Client: My target is an HNH nuclease domain-containing protein from Halobacteria: MYDDQCLLTEFTGSPFVTLSHVVPRAKDLQVAEHPDNVMVLNWLHHQAFDAGLFTFDGDHGLHVHPEFEPETEFFERTLTQRAGEPVQFPNSATVGEAFLDERNGTLDWW

My starting design is a 79-residue minibinder: SNEEKVLELLEEMMQALIEIVKYRKKSGKISEEELEKIKQEFVDRIEEYAKERNVDEAMVEKMIKDFEEMMEEVLNEDQ

Here is the predicted structure of the unmutated complex.
Amino acid sequence: MYDDQCLLTEFTGSPFVTLSHVVPRAKDLQVAEHPDNVMVLNWLHHQAFDAGLFTFDGDHGLHVHPEFEPETEFFERTLTQRAGEPVQFPNSATVGEAFLDERNGTLDWW
Amino acid sequence: SNEEKVLELLEEMMQALIEIVKYRKKSGKISEEELEKIKQEFVDRIEEYAKERNVDEAMVEKMIKDFEEMMEEVLNEDQ
Repeated sequence: MYDDQCLLTEFTGSPFVTLSHVVPRAKDLQVAEHPDNVMVLNWLHHQAFDAGLFTFDGDHGLHVHPEFEPETEFFERTLTQRAGEPVQFPNSATVGEAFLDERNGTLDWW
Repeated sequence: SNEEKVLELLEEMMQALIEIVKYRKKSGKISEEELEKIKQEFVDRIEEYAKERNVDEAMVEKMIKDFEEMMEEVLNEDQ
């Protein structure tokens, strides 16, 4: 049920559902393929995540760059209006706190 | 109709990608070549999504062409 659903939307449409790496592949292939280092995002949020626009804390609360001012309702609805709220990860794909800590340490606004 | 709903979603997603491309380009951390690859990957996914839902190909082609023109303006904005 949640295996192919985006964490931030109810969007389930293939081909827009993707696996997103919390710690990038470039650091270590073994770490990158760890099942607790991936999450399901729609393709647009995958791009925003890679850009450092948003992330999650260890309790899976959603954090958005504090200076981001969305131009589209899409990002306002799915990110800005949800900032600070916990996101429910599916049981089969819950991201590990250690991976989030590592990624979040790379963000200059964290 | 289902077709109208799909077309509305595609337009919303096109505008959202334009926004994130502007954001990433302003950051200076990603090349114009990489942004072009991102745009092309999105177009490919749009075409697949519309085909799976039996949306009129001519309408999708028109939307993609208009979107690509808008994206070209964004990518060339700093000239």

Where do they meet?

Consultant: Binder helix 1 lies across target F11, L44, F74 and F75, with salt bridges to target E71 and R77. Helix 2 covers target P15, F16 and W43. All structures and outcomes here are computed predictions, untested by experiment.

Client: What happens with the binder swaps V6T/L9F/I38L/Y49L?

Consultant: Predicted binding is improved, making this candidate the current lead. F9 keeps leucine's contact with target F11 and also reaches T12, G13 and F16, while L49 adds target G13. T6 makes no steady contact, and L38 keeps isoleucine's partners. Broader coverage by the ring may help, but no swap is isolated.

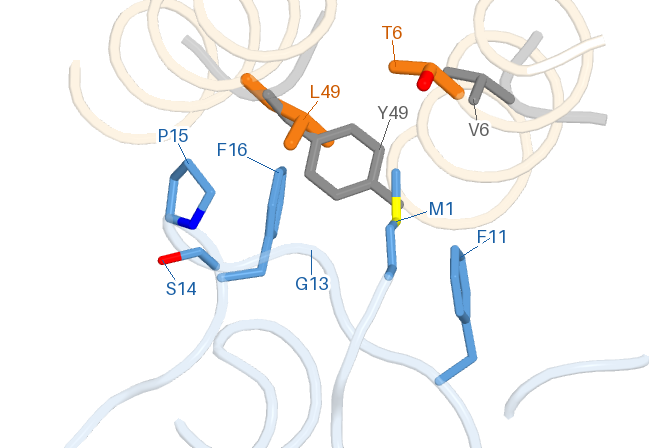
Y49L and V6T near target F11, G13, P15 and F16, with old side chains gray, new ones orange and target residues blue. The close-ups each come from a single predicted structure, whose polar contacts are dashed; only those that persist from model to model count as bonds in the text.

Client: Building on that, E12D/M13A/R24Y/F42D?

Consultant: It scores below the current lead. The shorter D12 loses target F74 and the R77 salt bridge, and A13 retains only target L44. D42 trades target F16 and W43 for a hydrogen bond to Q47, while Y24 bonds to the target A51 backbone. Those bonds apparently cannot repay the losses.

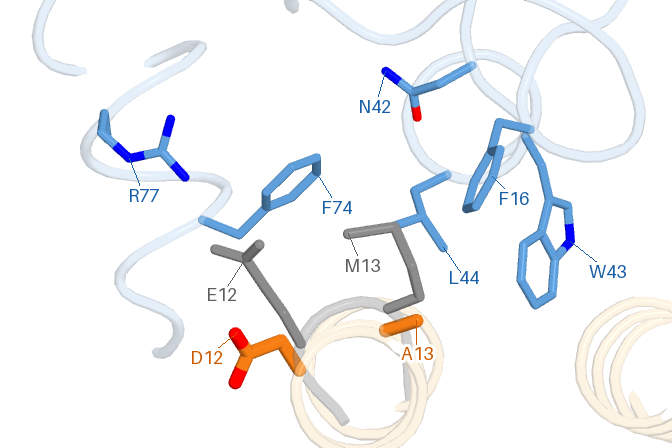
M13A and E12D with target F16, L44, F74 and R77.

Client: How about R24K/K29Y/E41D/E52Q?

Consultant: Predicted binding is essentially unchanged, so the current lead stays. K24 and D41 preserve their charges and their respective contacts with target A51 and W43. Y29 finds no steady partner, and Q52 adds a hydrogen bond to target S14 without evident net benefit.

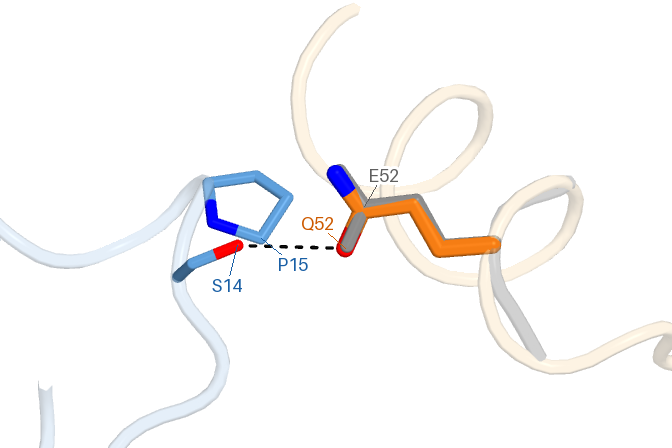
E52Q beside target S14 and P15.

Client: And E19I/F42Y/R45P/E52K?

Consultant: The calculation strongly disfavors it. The binder cannot be placed reliably, so its new contacts are unknown. Isoleucine cannot make E19's side-chain hydrogen bonds to target E71 and T72, and proline may distort helix 2.

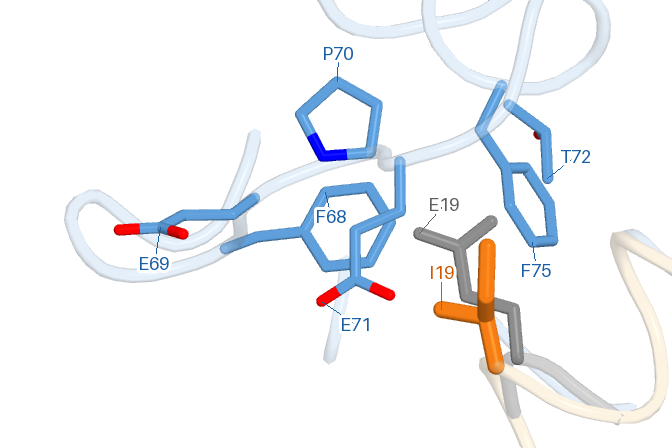
E19I with target F68, E71, T72 and F75.

Client: What does L10D/F42A/R45G/L49Y do?

Consultant: Predicted binding is greatly reduced. D10 and A42 both lose target F16, G45 gives up arginine's hydrogen bond to the target P15 backbone, and Y49 touches only target F16. Uncovering so much of this nonpolar patch is a likely cause.

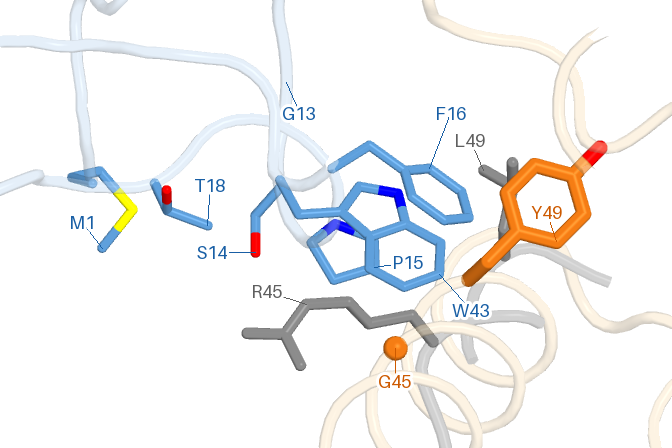
L49Y and R45G near target P15, F16 and W43.

Client: What about M13V/I20T/F42Y/R53K?

Consultant: This candidate scores far below the current lead. V13 loses target L44 and F74, and T20 exchanges target A48 and F75 for Q47. Y42 keeps its aromatic partners, while K53 loses target M1. The smaller residues on helix 1 probably leave hydrophobic surface poorly covered.

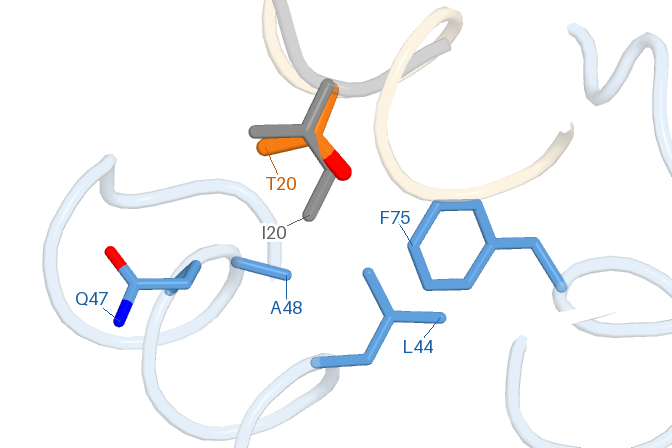
I20T among target L44, Q47, A48 and F75.

Client: How does E12P/E19A/E41L/R45W fare?

Consultant: It is predicted to be strongly deleterious. No trustworthy bound arrangement emerges, so any explanation is inference. The swaps remove side chains that form polar links to target R77, T72 and P15, and put a proline inside helix 1.

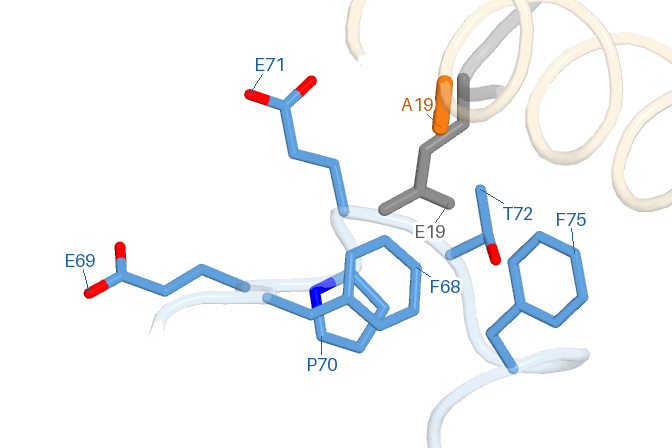
E19A with target P70, E71, T72 and F75.

Client: And L17V/R45K/E48D/L49A?

Consultant: Predicted binding is sharply reduced. V17, K45 and D48 keep the same partners, including the hydrogen bond to target P15. However, A49 loses target G13 and F16, and binder F9 slips off target T12 and G13. Looser packing may contribute, though the contacts only partly explain so large a drop.

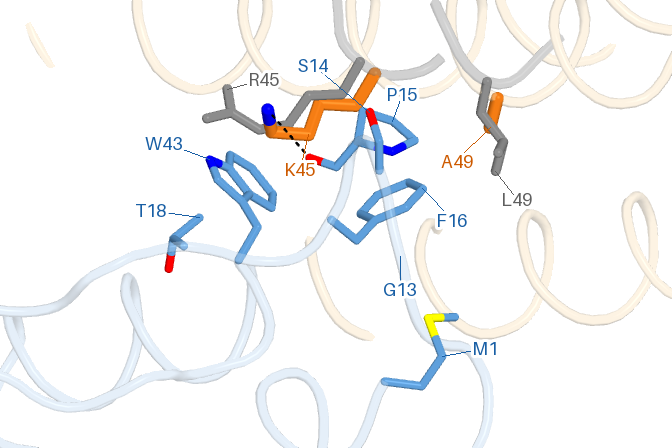
R45K and L49A near target G13, P15, F16 and W43.

Client: What comes of A16V/K22H/R45I/L49M?

Consultant: It is disfavored by the calculation. V16 adds target T72, but H22 replaces the salt bridge to target E71 with a hydrogen bond. I45 retains only target W43, and M49 only target P15. Helix 2's retreat from target F16 plausibly contributes.

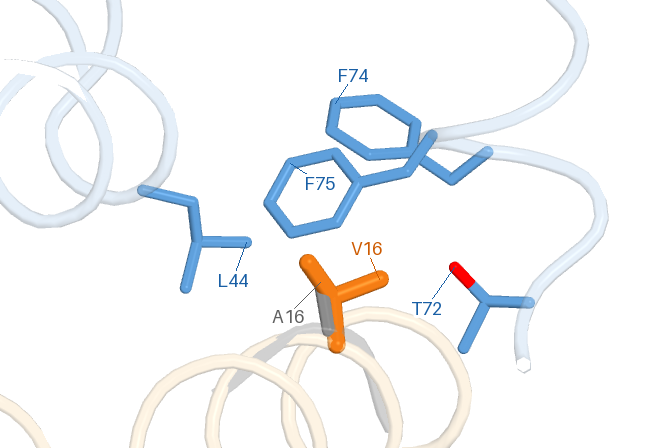
A16V among target L44, T72, F74 and F75.

Client: How about M13Q/I20L/Y23W/R53E?

Consultant: This candidate is favored by the calculation and becomes the current lead. Q13 gives up target F74 but hydrogen-bonds to N42, L20 adds target Q47, and the larger W23 ring extends to target H65 and F68. E53 bonds to the target M1 backbone and joins binder K5, T6 and F9 around target Y2. The wider footprint may explain the gain, which belongs to the swaps as a group.

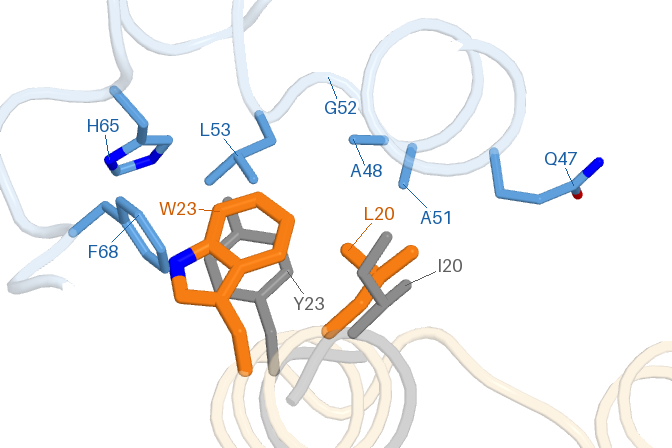
Y23W and I20L with target Q47, L53, H65 and F68.

Client: From there, K5I/L17H/E19D/L49Y?

Consultant: It scores far below the current lead. Binder positions 5, 6 and 9 all lose target Y2. D19 keeps the hydrogen bonds but loses target F68, H17 puts a polar ring against target W43 and L44, and Y49 shifts from target G13 to S14 and F16. Preserving the bonds at position 19 seems insufficient by itself.

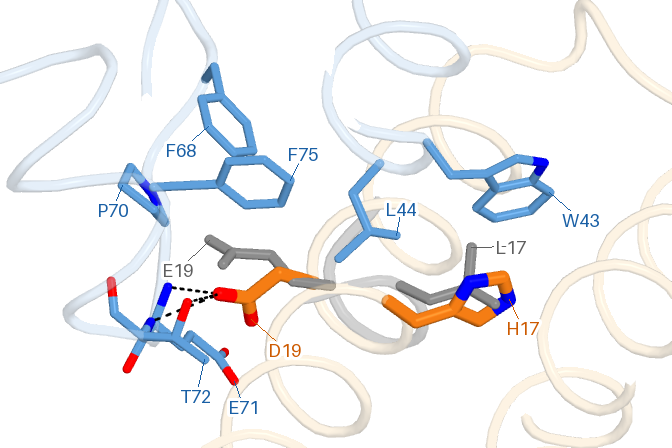
E19D and L17H with target W43, L44, F68 and T72.

Client: What does N2H/L17F/R24L/E47R do?

Consultant: It is predicted to be roughly neutral and is not carried forward. F17 rests against target W43 and L44 as leucine does, suggesting room for a larger hydrophobic group. L24 only grazes target A51, and binder positions 2 and 47 have no steady contact before or after.

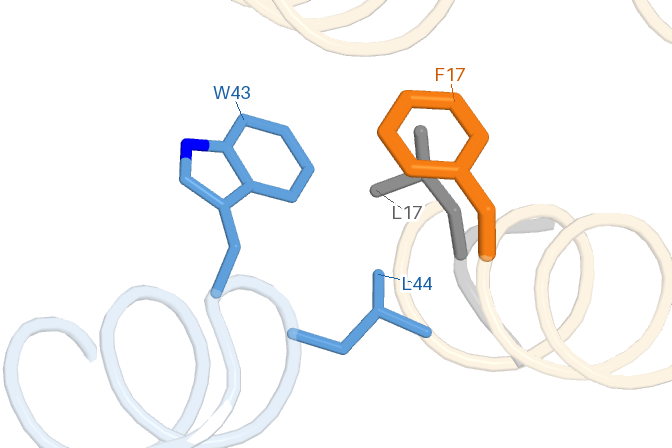
L17F beside target W43 and L44.

Client: And L17S/R24G/E48Q/L49W?

Consultant: Predicted binding is reduced. S17 and Q48 keep their partners, but G24 loses target A51 and W49 trades target G13 for F16. Binder K5, T6 and F9 also leave target Y2, perhaps because the bulky tryptophan shifts how the helices sit.

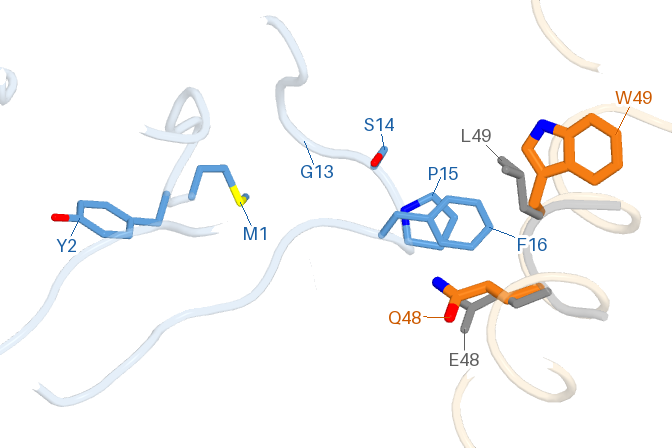
L49W and E48Q near target Y2, G13, P15 and F16.

Client: What about K5I/L38K/E41W/E48L?

Consultant: The calculation disfavors it heavily. I5 loses target Y2 and L48 loses target P15. K38 hydrogen-bonds to target Q47 but leaves W43, and W41 touches target W43 without glutamate's hydrogen bond. Several separate losses probably add up.

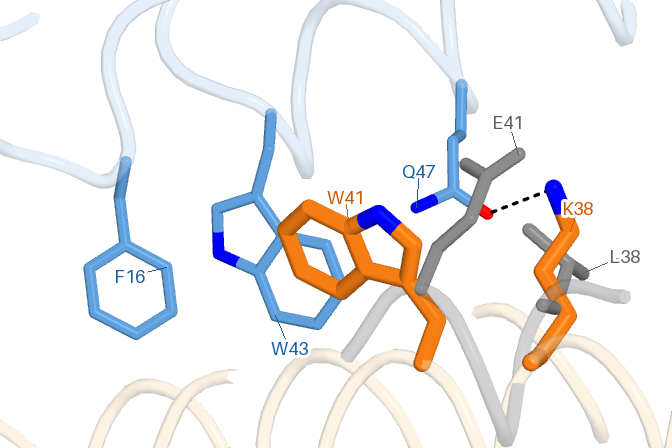
L38K and E41W with target F16, W43 and Q47.

Client: How does Q15A/V21S/F42L/L49H compare?

Consultant: It scores below the current lead. Binder positions 15 and 21 hardly engage the target either way, and L42 still meets target F16 and W43. H49 exchanges target G13 for F16, while binder F9 also loses G13 and binder E53 loses its bond to target M1. That suggests a disturbed fit near the target's N-terminus.

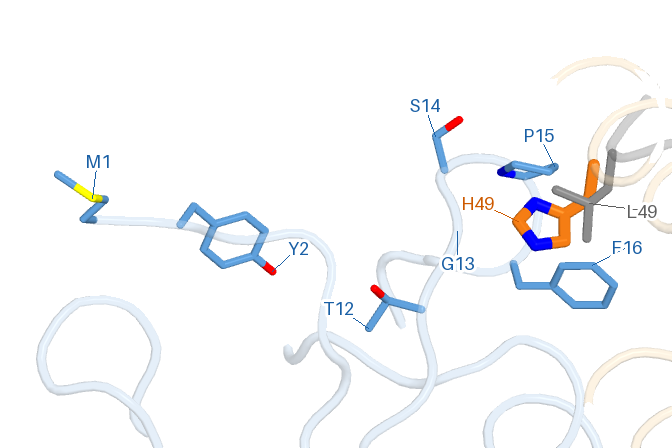
L49H near target M1, G13, P15 and F16.

Client: What happens with T6I/E12M/W23Y/L38I?

Consultant: The combination is predicted to be deleterious. I6 cannot supply threonine's hydrogen bond to target Y2, and M12 keeps target F74 but forfeits the R77 salt bridge. Y23 loses target A51 and H65, and I38 loses target Q47. Both polar pairing and reach may matter.

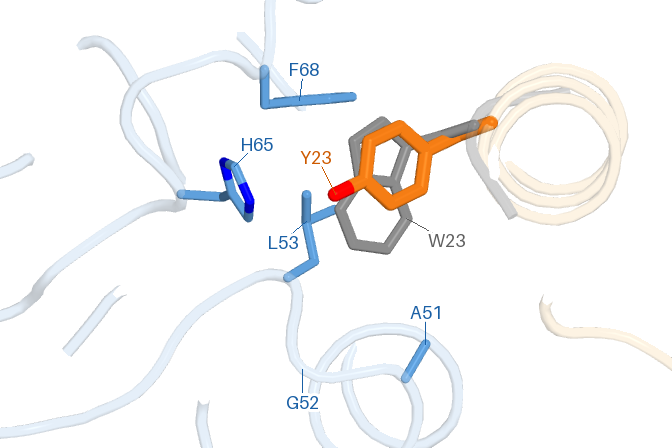
W23Y among target A51, L53, H65 and F68.

Client: And L10M/A16Y/E19W/L38F?

Consultant: Predicted binding is greatly reduced. W19 touches target F68 and P70 but lacks glutamate's hydrogen bonds. Y16 bonds to the target L44 backbone yet loses F74, M10 loses target F16, and F38 keeps the same partners. The big rings may push helix 1 out of position.

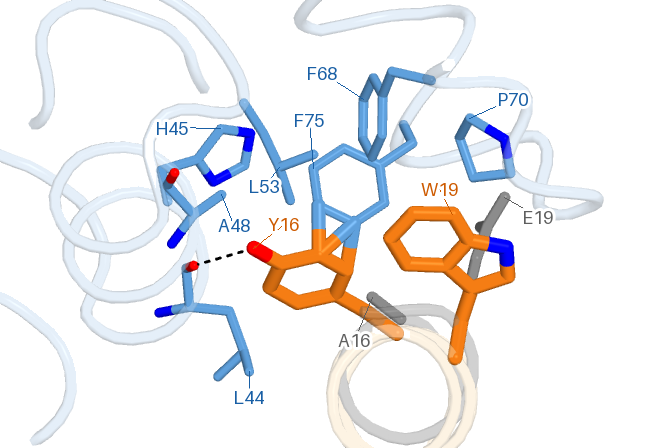
E19W and A16Y with target L44, F68, P70 and F75.

Client: Which design is best overall?

Consultant: The one combining V6T/L9F/I38L/Y49L with M13Q/I20L/Y23W/R53E. It scores far above the start, with a confidently predicted interface. Its sequence is: SNEEKTLEFLEEQMQALIELVKWRKKSGKISEEELEKLKQEFVDRIEELAKEENVDEAMVEKMIKDFEEMMEEVLNEDQ

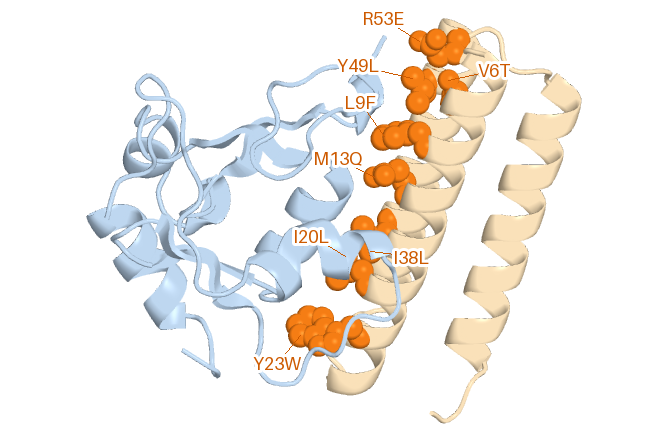
The final complex, with the target pale blue, the binder pale orange and side chains that differ from the start as orange spheres.

Client: So what does this target want from a binder?

Consultant: The predictions favor a hydrophobic center edged with polar links, although grouped swaps leave individual preferences uncertain. On the binder, F9, L10 and F42 cover target F16, while L17 and L38 meet target W43. Small A16 and aliphatic L20 fit against target F75, broad W23 reaches target H65 and F68, and medium-sized L49 suits target G13 and P15.

For polar links, they favor binder E19 bonding to target T72 and the E71 backbone, despite the nearby like charge, and binder R45 bonding to the target P15 backbone. Binder E12 and K22 pair with target R77 and E71, while binder T6, Q13 and E53 bond to target Y2, N42 and M1, respectively.

Every candidate that replaces binder E12, A16, E19, F42, R45 or L49 scores lower, whereas positions 24, 29 and 52 appear more tolerant. The predictions argue against helical prolines, large rings at 16, 19 or 49, and trimming the side chains that cover the target's hydrophobic patches.